Designing a minibinder against Immunity protein 8

This site on Immunity protein 8 from Chryseobacterium mixes aromatic and aliphatic side chains with acidic groups and exposed loop backbone. The chemical problem is to cover the greasy parts while giving polar groups new partners for the water they lose. Every structure and every gain or loss in binding described here is computed, with nothing measured.

Target sequence: MKDFKVVFPSGYSVNDYYNDNIDLNIILPSGTVFFSTFFTIINVKNFIDEDDTGYFWSTDMLIVKDLKKETIKNVIFKMIKDGYLGSACTEIGKIQEIFCDIRDFSDIVSDI

Starting binder, 73 residues: MEVTEEDLEKALAEAKRRFRIYRRKYGIDVDESDVVFYIKFENGRFKVRAEVIDDDEEEVELLTVIIPLKRLR

This is the structural model for those sequences.
């Protein structure tokens, strides 16, 4: 069992599961917080088509098949299991630094 | 640890890039001149907050971006 929690810093707002992006925090039991933005393939294509530079990039970008909560959870679980969390996402701090009035992992209410 | 002007410029640029993505997603229709970016450095990280002041002179936070200094170097 890989125990982690997810918080959507701007809420879980996904208009089209197959064409959207969403920011998320991934929190480990150690209290370490990672940041990532999940994008769908269509969404990335739209950014490329709209940008007159001919490319699109983002730090901490993960490209996924859809933005359903189950897909997000399964992707994160797989990344942790495979050891890619620290490579694909940015460690941005500890729970106490990132979340006001929250002391540890047990106090986090996961959004998924 | 010494923060340079270049570090600040890089952190602001990254925050503005993430704000552009965020703005497209949520359809945020504000004049760019009305958006203020507040930046501070604590515990080895830049915390950049994008805000707009509405008609009631209230500051409304749109996005906060956290960028570790070591990622910019």
């Amino acid at each position: 069992m890989k125990d982690f929690k997810v918080v959507f810093p701007s809420g879980y707002s996904v208009n089209d599961y197959y064409n959207d992006n969403i920011d998320l925090n991934i929190i480990l039991p150690s209290g370490t917080v990672f940041f990532s933005t999940f994008f769908t393939i269509i969404n990335v294509k739209n950014f490329i088509d709209e940008d007159d530079t001919g490319y699109f990039w983002s730090t901490d970008m993960l490209i996924v098949k859809d933005l359903k909560k189950e897909t997000i959870k399964n992707v994160i679980f797989k990344m942790i299991k495979d050891g890619y969390l620290g490579s694909a996402c940015t460690e941005i701090g500890k729970i106490q630094e990132i979340f006001c009035d929250i002391r540890d992992f047990s106090d986090i209410v996961s959004d998924i | 640890m010494e923060v340079t002007e270049e570090d600040l410029e890089k952190a602001l640029a990254e925050a503005k890039r993430r704000f552009r993505i965020y703005r497209r997603k949520y359809g945020i229709d504000v004049d760019e001149s009305d958006v203020v970016f507040y930046i501070k450095f604590e515990n080895g990280r830049f915390k950049v907050r994008a805000e707009v002041i509405d008609d009631d002179e209230e500051e409304v936070e749109l996005l906060t971006v956290i960028i570790p200094l070591k990622r910019l170097r």

Each step makes one or more changes to the working design, which is the best binder so far.

1. Q: Binder R18, in the first helix, rests against target F35. What does R18→M do?
A: The predicted effect is strongly negative, and R18 stays. No reliable bound arrangement emerges, so there are no new contacts to inspect. Methionine is long but uncharged, which suggests that this position needs more than a greasy chain.

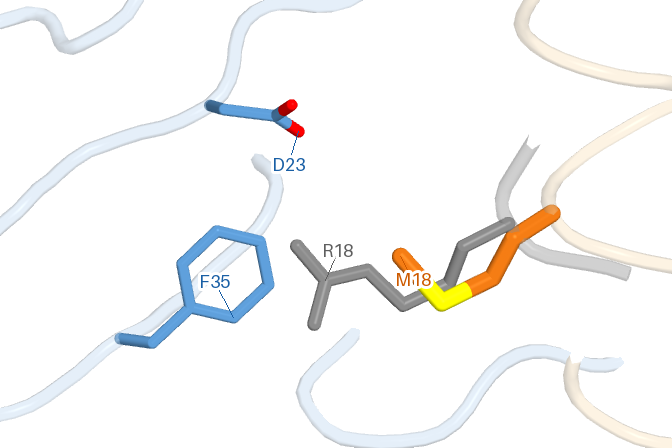
R18→M near target D23 and F35, with the old side chain gray, the new one orange and target residues blue. In every panel, a dashed line is a polar contact in that particular model; the text goes by what most predictions agree on, which may be fewer bonds.

2. Q: Binder R17 lies against target W57, while L63, in the binder's third strand, has no steady partner. What follows from R17→P with L63→I?
A: Predicted binding is essentially unchanged, and neither change is kept. P17 still touches target W57, and I63 finds no partner. Binder E14 loses a hydrogen bond to target T59 but also escapes the like charge of target D60, perhaps an even trade.

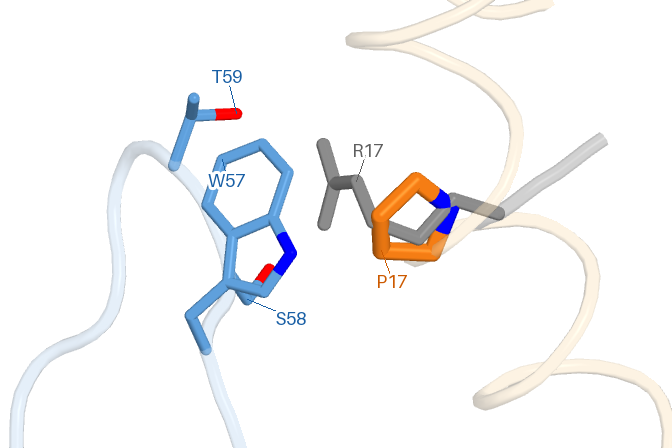
R17→P beside target W57, S58 and T59.

3. Q: How does R17→H fare at that same helix contact with target W57?
A: It is predicted to strengthen binding and enters the working design. H17 keeps the contact and adds a hydrogen bond to the backbone of W57, while binder R71 gains contact with target T59. A compact polar ring plausibly suits both packing and bonding against this loop.

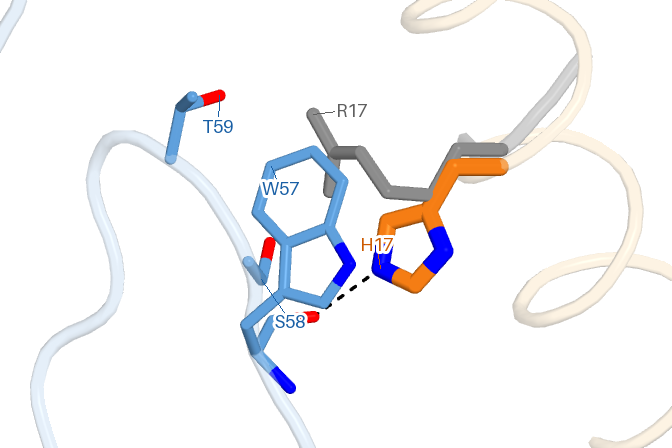
R17→H beside target W57, S58 and T59.

4. Q: Binder H17 bonds to the backbone of target W57, and Y26, further along the helix, to that of target S13. What comes of H17→R with Y26→S?
A: The pair is computed to be highly unfavorable and is dropped. R17 keeps the W57 contacts and bonds to target T59, but S26 has no steady partner, and binder R45 loses its bond to the backbone of target I92. Undoing step 3 and shortening residue 26 may both contribute.

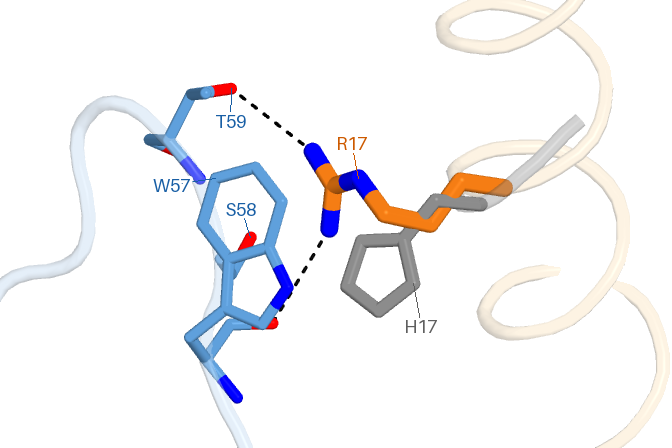
H17→R beside target W57, S58 and T59.

5. Q: In the binder's helix, K25 forms a salt bridge with target D20, lies against target N21 and bonds to the target backbone at S13 and N21. What does K25→Q do?
A: It is predicted to weaken binding greatly, so K25 stays. The binder can no longer be placed with confidence. Neutral glutamine probably cannot replace an ammonium group that serves an acid and two backbone sites at once.

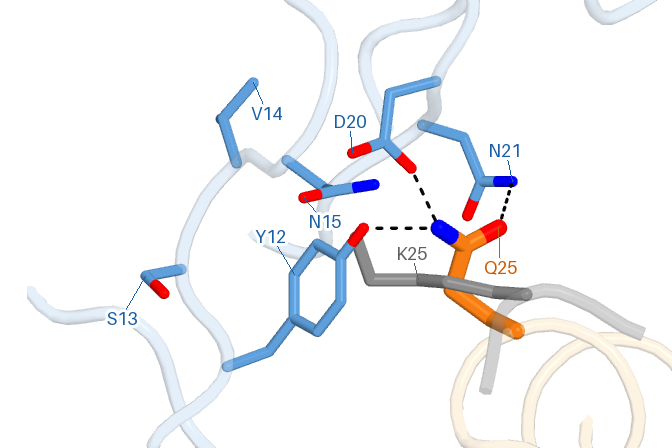
K25→Q among target Y12, S13, N15, D20 and N21.

6. Q: R45, in the binder's second strand, pairs with target E97, touches target I92 and bonds to its backbone. How does R45→K fare?
A: The predicted effect is positive, and K45 is carried forward. Lysine keeps the salt bridge and packing without the backbone bond, and binder P68 now also reaches target I92. The slimmer cation may let this region settle closer.

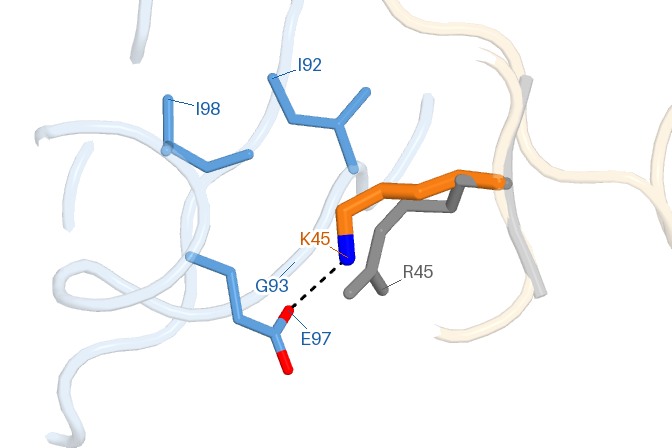
R45→K near target I92, G93, E97 and I98.

7. Q: Binder I66, in the third strand, touches target I92. Binder R71, in a loop, touches target T59 and T90 and bonds to the latter. What follows from I66→F with R71→K?
A: The computed effect is about neutral, and neither is kept. F66 spans target I92 and I98, while K71 bonds to both threonines and pairs with target D60. Binder E14 also sits near D60, and that repulsion may offset the gains.

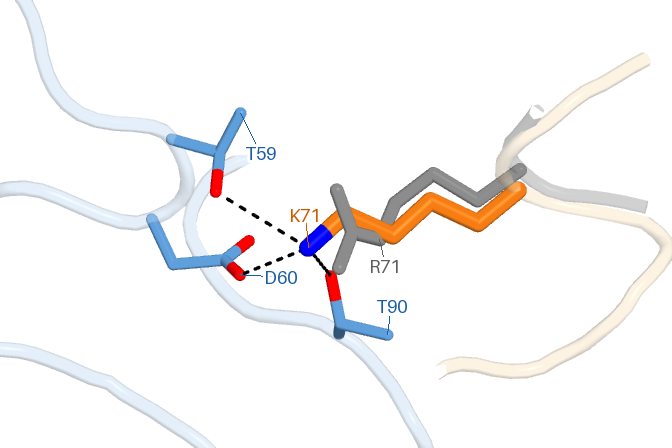
R71→K near target T59, D60 and T90.

8. Q: What does R71→K do alone, starting from the same contacts with target T59 and T90?
A: Predicted binding hardly moves, so R71 stays. K71 shifts the hydrogen bond from T90 to T59 and pairs with target D60. The two cations appear interchangeable, which implies that I66→F adds little in step 7.

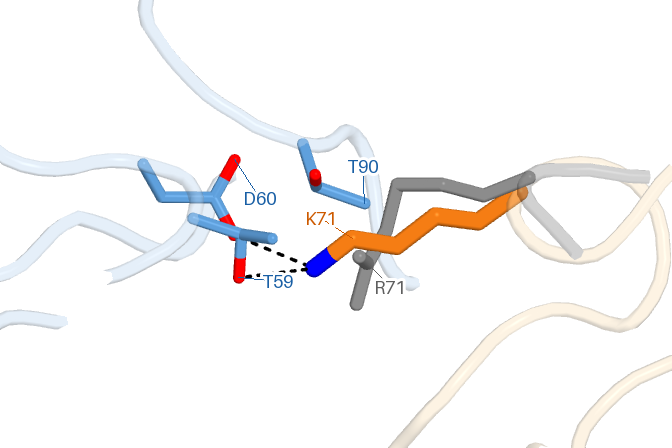
R71→K beside target T59, D60 and T90.

9. Q: Binder R49, in the second strand, makes no lasting contact with the target. What comes of R49→E?
A: The charge reversal is computed to be roughly neutral and is not kept. E49 also lacks a partner, probably explaining the indifference, although binder R18 switches a hydrogen bond from target S58 to T59.

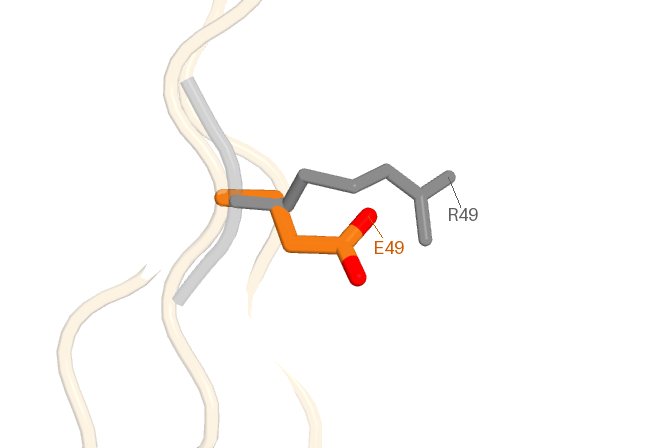
R49→E, with no target residue close enough to draw.

10. Q: Binder H17 leans on target W57 and bonds to its backbone. How does H17→I fare?
A: The predicted effect is strongly negative, and H17 stays. Isoleucine touches W57, but its side chain cannot hydrogen bond. Binder R18 also loses a salt bridge with target D23, and binder E14 a bond to target T59, so the branched shape may disturb how the helix sits.

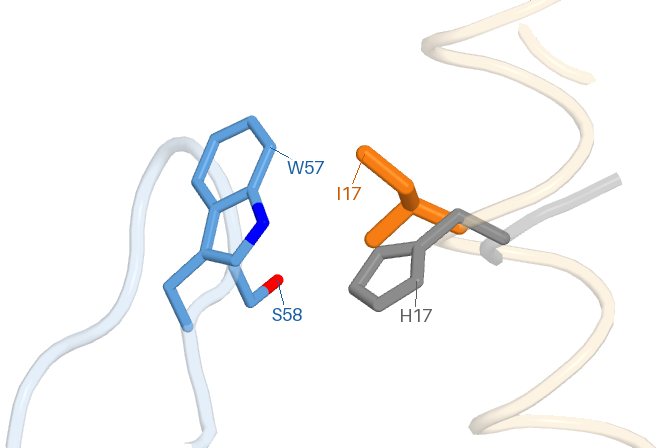
H17→I beside target W57 and S58.

11. Q: With binder H17 on target W57 and binder R71 on target T59 and T90, what follows from H17→L with R71→Q?
A: Together they are predicted to weaken binding sharply, and both are dropped. L17 touches W57 without the backbone bond, and Q71 holds only T90. Binder R18 loses its links to target D23 and S58. These polar losses probably matter, but this step cannot divide the cost between the changes.

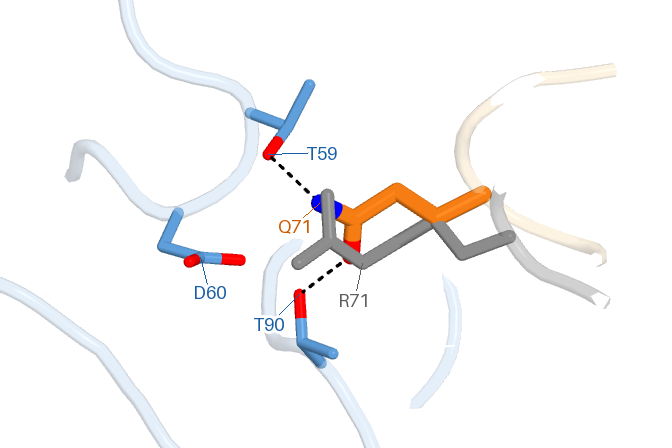
R71→Q near target T59, D60 and T90.

12. Q: Binder R18 now pairs with target D23, touches target T37 and bonds to target S58. Binder P68, in the third strand, rests on target T90 and I92. What comes of R18→K with P68→D?
A: The combination is computed to be unfavorable and is set aside. K18 turns toward target T59 and D60, D68 only grazes T90, and binder K45 loses its salt bridge with target E97. Either the redirected cation or the acid placed near a greasy patch could be responsible.

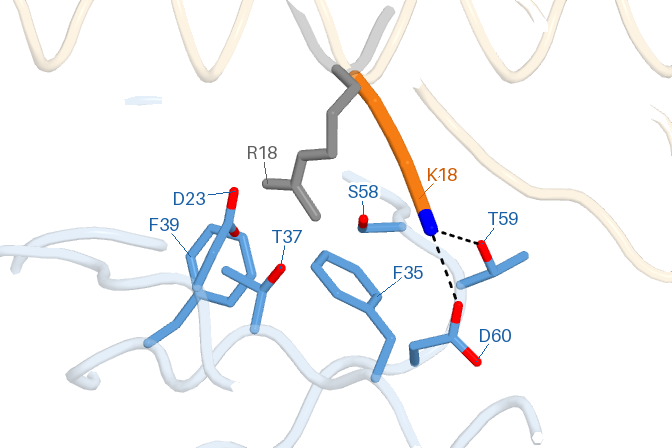
R18→K among target D23, F35, T37, S58, T59 and D60.

13. Q: Binder R20, in the helix, has no steady partner, and binder I66 touches target I92. What does R20→Y with I66→F do?
A: The pair is computed to be favorable, and both join the working design. Y20 lies against target F47, and F66 covers target I92 and I98. Binder Y22 meets target Y12, while binder Y26 bonds to the target backbone at G11 and S13. Broader aromatic packing is a likely reason. Steps 7 and 8 hint that Y20 matters more, but it is never tested alone.

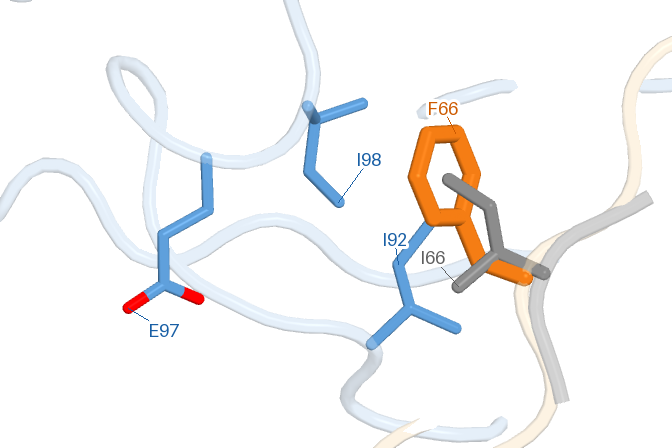
I66→F near target I92, E97 and I98.

14. Q: Binder E51, in the second strand, has no regular contact with the target. How does E51→Y fare?
A: Predicted binding stays about level, and E51 remains. Y51 finds no partner either, and binder Y26 loses its bond to target G11. An added ring presumably offers little without a surface to cover.

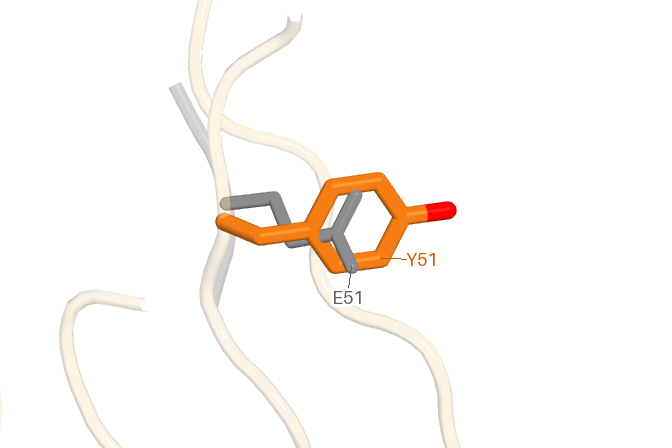
E51→Y, with no target residue near enough to show.

15. Q: What does H17→L do alone, replacing the binder ring that touches target W57 and bonds to its backbone?
A: It is predicted to weaken binding, so H17 stays. L17 lies against target W57 and S58, but the extra contact apparently cannot make up for the polar ring and its bond.

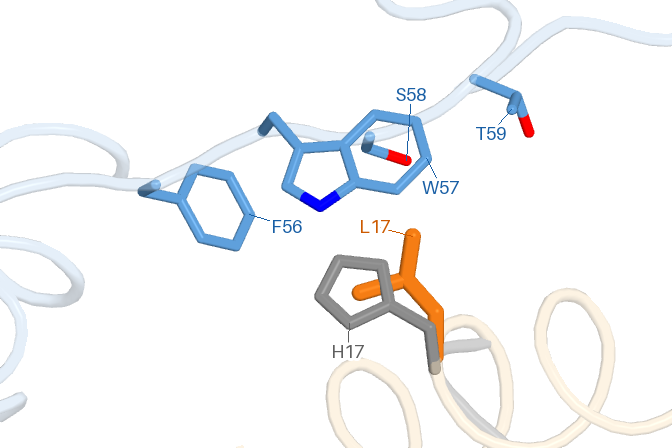
H17→L beside target F56, W57, S58 and T59.

16. Q: Binder R71 now pairs with target D60, besides touching target T59 and T90 and bonding to T90. What comes of R71→K in this setting?
A: The predicted effect is again neutral, and R71 remains. K71 keeps the salt bridge and bonds to T59 while leaving T90. Either cation seems able to serve this polar patch.

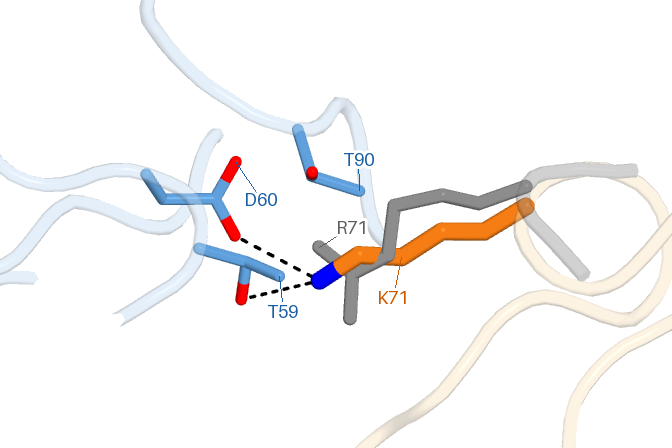
R71→K alongside target T59, D60 and T90.

17. Q: Binder H17 still rests on target W57 and bonds to its backbone. How does H17→Y fare?
A: The change is computed to be highly unfavorable and is dropped. Y17 keeps both interactions and also touches target S58, so the contacts do not explain the loss. The larger ring may simply fit this loop less well.

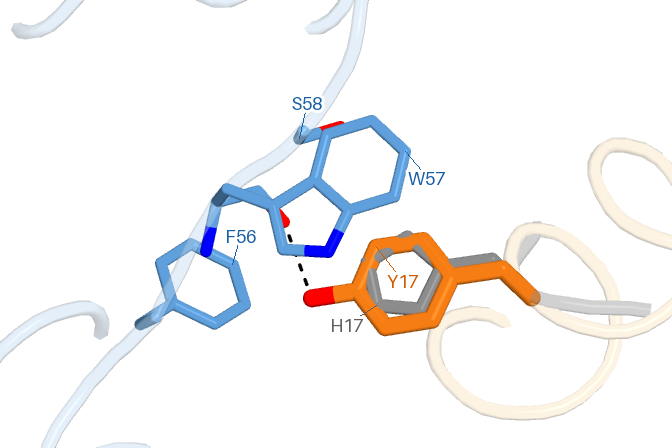
H17→Y beside target F56, W57 and S58.

The best design is the one from step 13, carrying R17→H, R20→Y, R45→K and I66→F. Its predicted binding is far better than that of the start, and its interface is modelled with confidence.

Final sequence: MEVTEEDLEKALAEAKHRFYIYRRKYGIDVDESDVVFYIKFENGKFKVRAEVIDDDEEEVELLTVFIPLKRLR

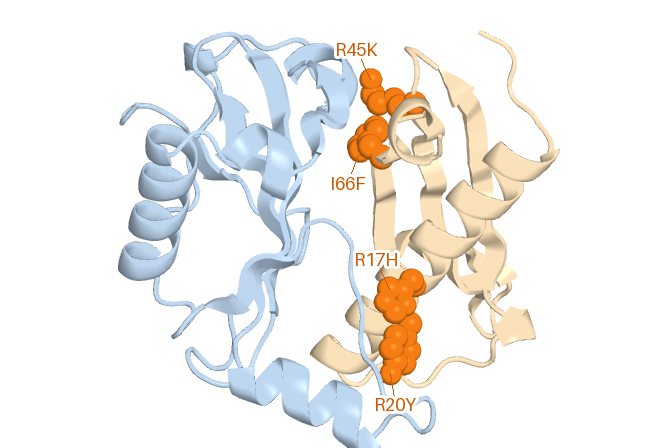
The whole final complex, with the target pale blue, the binder pale orange and side chains that differ from the start as orange spheres.

The predictions favor a binder helix that combines well-fitted polar groups with hydrophobic packing. Histidine is the best residue tried at binder position 17, against target W57. Its shape seems to count along with its backbone bond, since arginine and tyrosine can make that bond yet fare worse. Binder R18, R24 and K25 supply cations for target D23, E50 and D20, respectively. Binder Y20 and I21 cover the aromatic patch around target F47, while binder Y26 reaches the target backbone at G11 and S13. The roles of I21 and R24 rest on modelled contacts alone.

Beyond the helix, the predictions favor lysine at binder position 45 beside target E97, nonpolar residues at binder positions 66 and 68 over target I92, and either arginine or lysine at binder position 71 near target D60. They argue against removing the charge at binder position 18 or 25, and against replacing binder H17 with an aliphatic residue or tyrosine. Shortening binder Y26 or making binder position 68 acidic also looks risky, though that evidence comes only from paired changes. The changes tried at binder positions 49 and 51, which lack target contacts, bring no predicted gain.